Our target is an inorganic diphosphatase from Bacteroidota, or possibly one domain of it: MINPWHDVSIGPNSPEYVTGVIEIPKGSKGKYELDKESGMLLLDRVLFSAVHYPANYGFIPQTFCEDHDPLDILIISQIDIPSMTLVKAKVIGVMRMIDGGEADDKIIAVAADDQSVNYYEDISELPPHLMKETHRFFRGL

Our starting binder is this nanobody: QVQLVESGGGLVQAGGSLRLSCAASGFTLSSYISYWYRQAPGKEREWVAAIWPGGSLIEYADSVKGRFTISRDNAKNTVYLQMNSLKPEDTAVYYCYVLGTGKYWGQGTQVTVSA

Modelled complex:
Amino acid sequence: MINPWHDVSIGPNSPEYVTGVIEIPKGSKGKYELDKESGMLLLDRVLFSAVHYPANYGFIPQTFCEDHDPLDILIISQIDIPSMTLVKAKVIGVMRMIDGGEADDKIIAVAADDQSVNYYEDISELPPHLMKETHRFFRGL
Amino acid sequence: QVQLVESGGGLVQAGGSLRLSCAASGFTLSSYISYWYRQAPGKEREWVAAIWPGGSLIEYADSVKGRFTISRDNAKNTVYLQMNSLKPEDTAVYYCYVLGTGKYWGQGTQVTVSA
């Protein structure tokens, strides 16, 4: 039996939607990571600074495999979504990051069933400060 | 100054193959989701294939699955669509589309598959 998230379907045959698994809710000061061996969340650390996660953060389970890390996803919603929640997400872009000389791109999406955000079609439609705060958050940590 | 330029279209017999290219300039494709769409005469544009950053997620429309292969060469800043076992219903203008920090469309390349 493989871990449950390996059995999550990719969803409908549509290029704009994916299923994300939330590891870290919006507003969290805790950095949680999925532990591959136990299938439980591991508290990696409590953020030392006064910053909090700017959006719900997790991974795309369809990209999860034994020999590499899955793609990271930020899922924008008006609510804080609990850890280990499956979310249908509409992809609106990619935030490019460089970490230690390597690309560390974050998929940017909105919760498909959250009407307060699901009308966004690309990153340029988001409140301008949100992407600046998000980029600064990940660069500073 | 940003451009996407498709190439490799043409006329081919049913059962044949073509390889489309989409070369990007003015930005780096590696951090973009890259898509192929197509539009047949008198029909709405439809999605064909997608390749995500890092290449870890690749998706195909059911109508082309098993026949078409999307790939990306980051060194050449180019996305490809290898089209095998072509059918007359694959006749369309094929468009490259990319989504990342911005979104860009190419101008399209004509593919015509004769019976």

We number both chains sequentially, without antibody numbering. Every structure and binding effect here is a computed prediction, not a laboratory measurement.

The site centres on the target strand from Val91 to Arg96, with hydrophobic Leu71 and Ile107 and a loop around Pro15. The nanobody's CDR1 reaches Arg96 and Pro15, CDR2 covers the hydrophobic patch, and CDR3 lies along the strand. We compare each design with the best so far, our baseline.

## Design 1

With Ser30His in CDR1 and Thr101Trp in CDR3, predicted binding is enhanced. Thr101 only grazes the target's Val94, whereas tryptophan makes a backbone hydrogen bond there and rests against Met95, Ile123 and Met131, a hydrophobic surface suited to its broad ring. His30 turns a glancing contact with the target's Arg96 into a hydrogen bond. Either edit could contribute, and both enter the baseline.

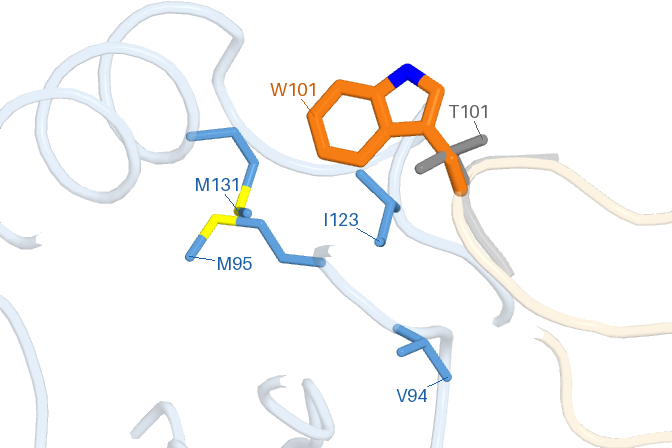
Thr101Trp beside Val94, Met95, Ile123 and Met131, with the old side chain gray, the new one orange and target residues blue. Dashes in these pictures mark polar contacts in a single prediction; a bond that most other predictions lack is treated as absent in the text.

## Design 2

After His30Asp, Ser31Tyr and Leu57His, we predict a large loss in affinity. Asp30 forms a salt bridge with the target's Arg96, and His57 in CDR2 adds contact with Leu71. But Tyr31 lacks serine's hydrogen bond to Asp105, and the pose shifts, taking the binder's Trp52 off Val18 and Val91. The bulky tyrosine may be responsible, though we cannot isolate it.

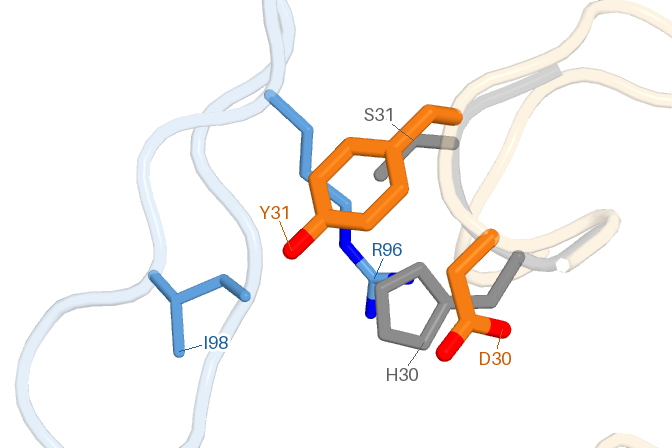
Ser31Tyr and His30Asp near Arg96 and Ile98, with the old binder laid onto the new pose.

## Design 3

Glu59Arg in CDR2 likely gives a better binder. Glutamate has no steady partner, while arginine hydrogen-bonds to the target backbone at Pro12, Ser14 and Tyr17. Its long side chain ends in hydrogen-bond donors, a natural match for backbone carbonyls. The binder's Tyr35 also gains a bond to the Pro15 backbone. We carry Arg59 forward.

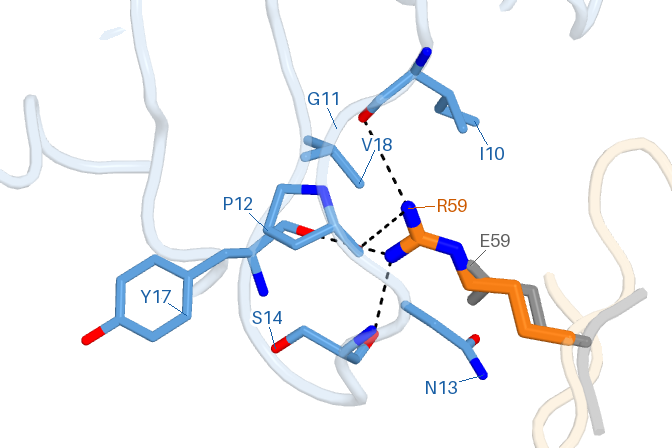
Glu59Arg beside the target segment from Ile10 to Val18.

## Design 4

With His30Ser, predicted binding is preserved. In this baseline, histidine only brushes the target's Arg96 and Asp105, as does serine. That suggests tryptophan supplied the gain in the first design. The baseline keeps His30.

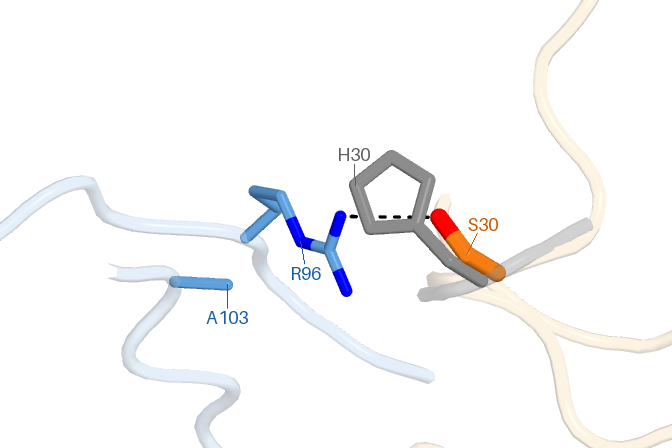
His30Ser near Arg96 and Ala103.

## Design 5

After His30Ser, Trp52Tyr and Ser56Ala, the model shows a gain in affinity. Ser30 now hydrogen-bonds to the target's Arg96. In CDR2, Tyr52 keeps tryptophan's contacts with Leu71 and Ile107 but gives up Val18, Ile60 and Val91. Ala56 touches Leu71 as serine does, perhaps suiting it better without a hydroxyl.

Since His30Ser alone is neutral, the gain probably involves CDR2, although the contacts do not clearly explain it. All three edits join the baseline.

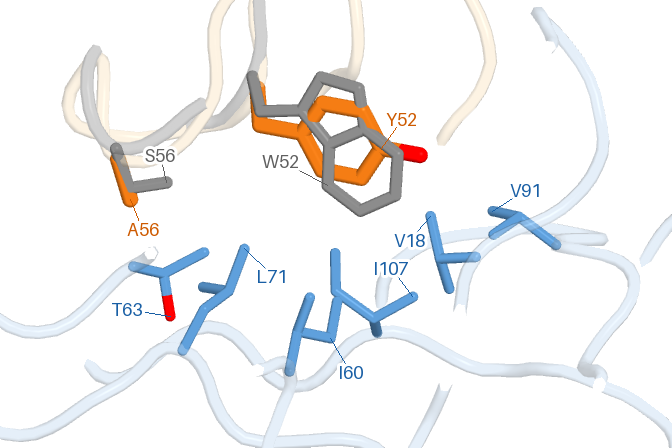
Trp52Tyr and Ser56Ala with Val18, Ile60, Leu71, Val91 and Ile107.

## Design 6

Ser31Val with Arg59Phe likely makes a poorer binder. Valine still leans on the target's Arg96. Phenylalanine lies against Ile10, Ser14 and Pro15, but cannot donate arginine's hydrogen bonds, and the binder's Tyr35 loses its bond too. Nonpolar contact seems a poor substitute at this loop, though valine may share the cost.

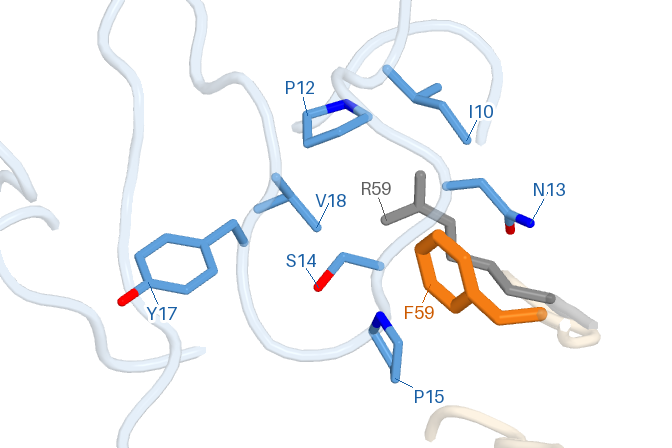
Arg59Phe beside Ile10, Pro12, Ser14, Pro15 and Tyr17.

## Design 7

With Arg59Glu and Leu99Ile, predicted binding is sharply diminished. Glutamate again finds no steady partner. In CDR3, Leu99 covers the target's Val91, Ile92 and Gly93, while isoleucine keeps only Gly93 and picks up Glu16. Branching nearer the backbone may fit this strand less well, compounding the loss of arginine.

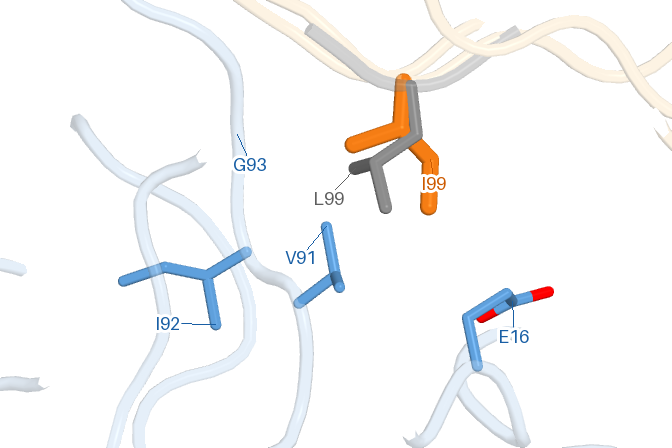
Leu99Ile near Glu16, Val91, Ile92 and Gly93, with the old binder laid onto the new pose.

## Design 8

After Tyr35Asn in CDR1, we expect a loss in affinity. Tyrosine sets its ring against the target's Pro15 and hydrogen-bonds to its backbone. Asparagine is polar too, but apparently too short to do either job. Farther away, the binder's Trp101 loses its backbone bond to Val94.

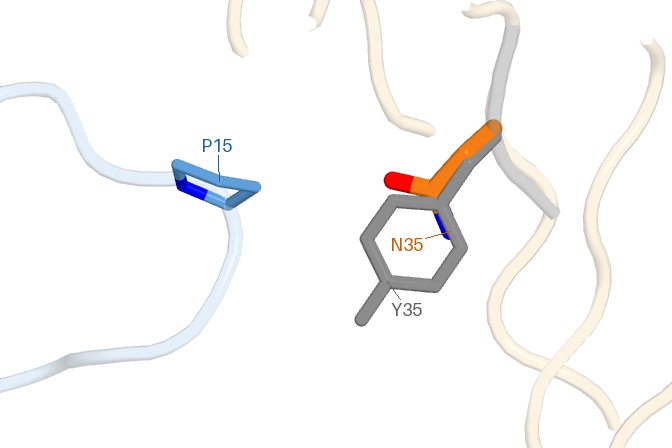
Tyr35Asn next to Pro15.

## Design 9

Ser30Gly with Ser31Pro is likely a poorer binder than the baseline. Proline stays against the target's Arg96, but glycine loses Ser30's hydrogen bonds to it, and Trp101's backbone bond goes as well. A flexible residue beside a rigid one may alter how CDR1 sits.

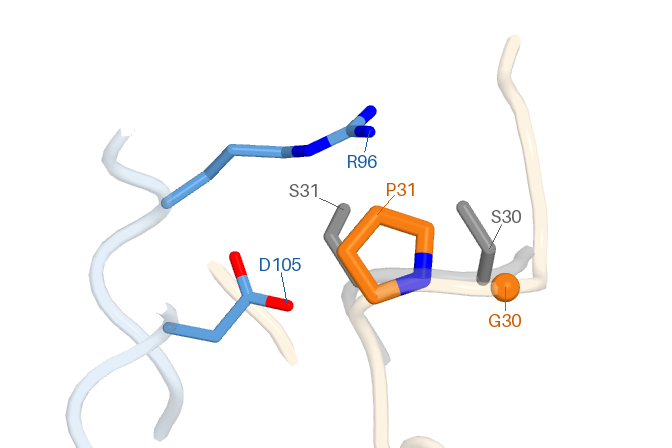
Ser30Gly and Ser31Pro near Arg96 and Asp105.

## Design 10

With Tyr52Trp and Arg59Glu, modelled binding is diminished. Tryptophan regains the target's Val18 and Ile60, but glutamate gives up the backbone bonds, and the binder's framework residues Tyr60 and Asp62 let go of Asn13. Losing arginine probably matters, since we have already compared these two residues at 59 in isolation.

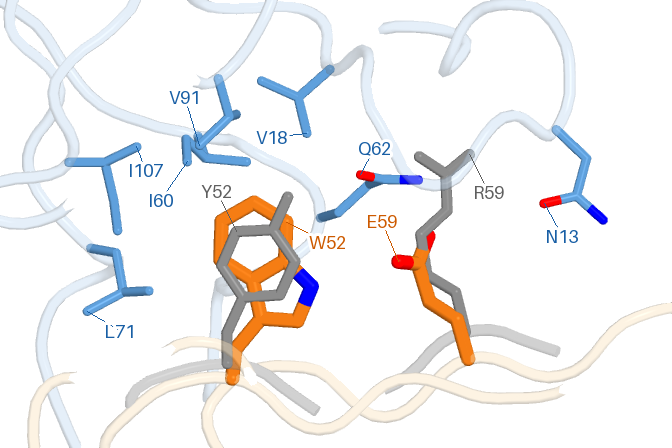
Tyr52Trp and Arg59Glu with Asn13, Val18, Ile60, Leu71 and Ile107.

## Design 11

After Arg59Ile, Leu99Gly and Trp101Phe, predicted affinity falls steeply. Together these remove the donors to the target's loop, the side chain over Val91, and part of the ring facing Met95. The model cannot place this binder reliably, so we cannot interpret its new contacts or apportion the loss.

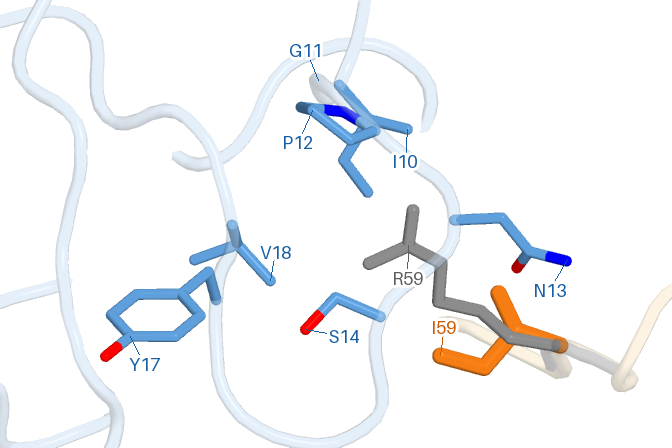
Arg59Ile near Pro12, Ser14 and Tyr17, with the variant laid onto the earlier design's pose.

## Design 12

Ala56Leu is likely on par with the baseline. Leucine keeps the target's Leu71 and extends to Thr63 and His68, while the binder's Ser30 loses a bond to Arg96. There seems to be room here but little reward for filling it, and we keep alanine.

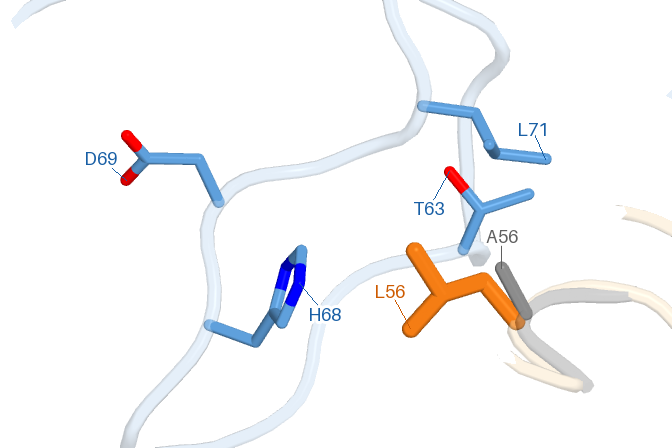
Ala56Leu beside Thr63, His68 and Leu71.

## Design 13

With Ser30Ile and Ile33Thr in CDR1, predicted binding is greatly diminished. Ile30 no longer hydrogen-bonds to the target's Arg96, and the smaller, more polar Thr33 scarcely reaches Val94, where isoleucine sits snugly. Position 30 has tolerated lost bonds before, so I suspect position 33, though these edits come only as a pair.

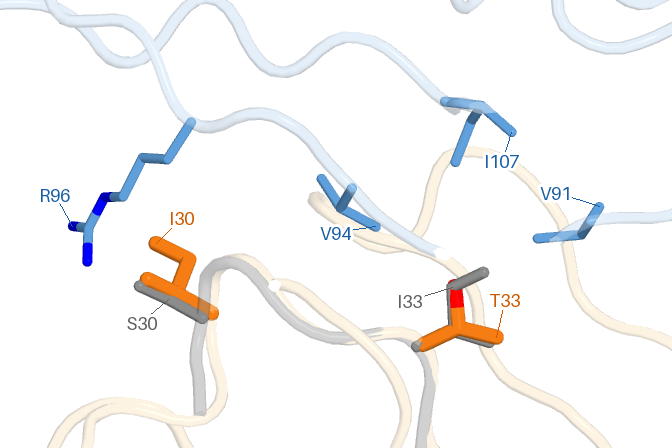
Ile33Thr and Ser30Ile near Val91, Val94, Arg96 and Ile107.

## Design 14

After Tyr35Phe and Tyr52Thr, the model shows a large loss in affinity. Phenylalanine still contacts the target's Pro15 but lacks the hydroxyl to bond with its backbone. Threonine hardly reaches Leu71 and Ile107, and the pose shifts. Both losses plausibly contribute.

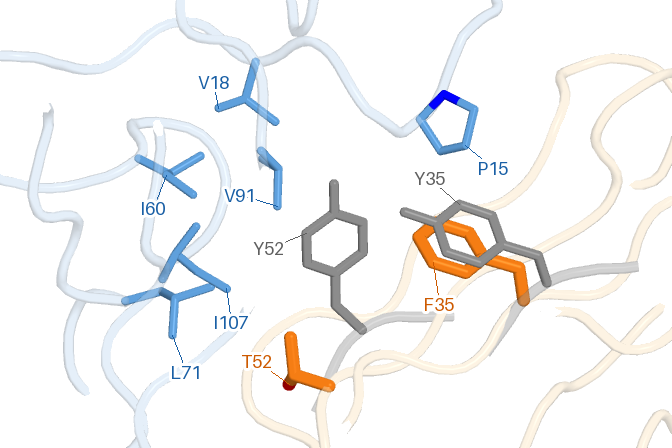
Tyr52Thr and Tyr35Phe with Pro15, Leu71 and Ile107.

## Design 15

Ser30Asn, Leu99Asn and Lys103Glu likely make a much poorer binder. Asn30 drops the bonds to the target's Arg96, and polar Asn99 loses leucine's fit against the strand. In CDR3, Glu103 replaces a salt bridge to the target's Asp122 with a like charge and no steady contact. The backbone bonds from the binder's Gly100 and Trp101 to Val94 also vanish, suggesting that CDR3 comes loose.

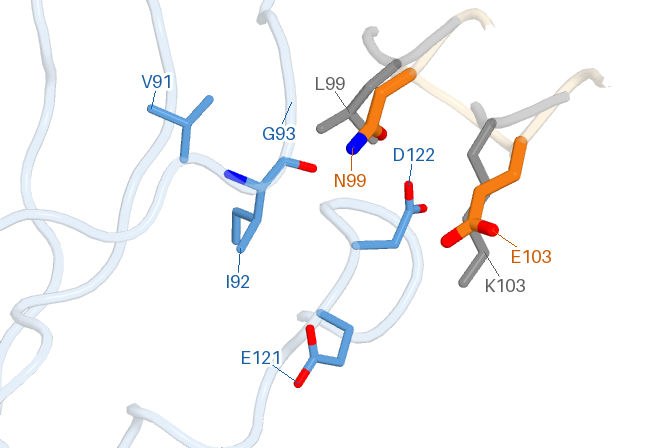
Leu99Asn and Lys103Glu near Val91, Ile92, Gly93 and Asp122.

## Design 16

With Tyr52Phe and Leu99Tyr, predicted binding is strongly diminished. Phe52 keeps the target's Leu71 and Ile107 and adds Val18. Tyr99 retains leucine's contacts and hydrogen-bonds to the backbone of Ile92 and Glu121. These contacts do not explain the loss, so a richer-looking interface need not mean a better prediction.

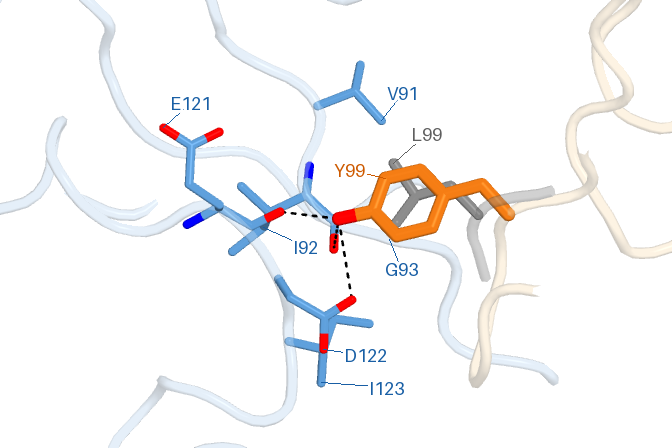
Leu99Tyr beside Val91, Ile92, Gly93 and Glu121.

## What the predictions favor

Design 5 is our overall best, predicted to bind far better than the start, with a confidently modelled interface. It carries Trp52Tyr, Ser56Ala, Glu59Arg and Thr101Trp, with serine restored at 30.

Its sequence is: QVQLVESGGGLVQAGGSLRLSCAASGFTLSSYISYWYRQAPGKEREWVAAIYPGGALIRYADSVKGRFTISRDNAKNTVYLQMNSLKPEDTAVYYCYVLGWGKYWGQGTQVTVSA

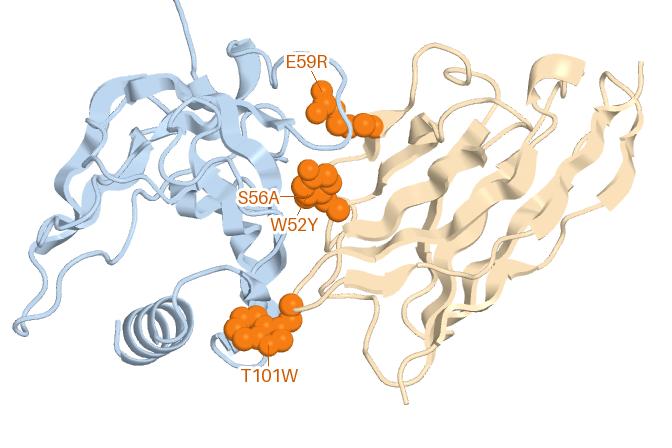
The final complex, with the target pale blue, the binder pale orange and side chains that differ from the start as orange spheres.

At the target's Pro15 loop, the predictions favor long hydrogen-bond donors: the binder's Arg59 and Tyr35, each supported by a single-edit comparison. Along the strand, they favor hydrophobic Ile33 and Leu99, backbone bonds to Val94, and a large aromatic at 101 against Met95, Ile123 and Met131. Tyr52 suits Leu71 and Ile107, and Lys103 complements Asp122, though these side-chain preferences rest on combined edits.

Binder position 30 accepts serine or histidine, and 56 accepts alanine or leucine. The predictions argue against acidic or nonpolar residues at 59, shortening 35, and, less directly, replacing Ser31 or Leu99, shrinking 33 or 52, or reversing the charge at 103.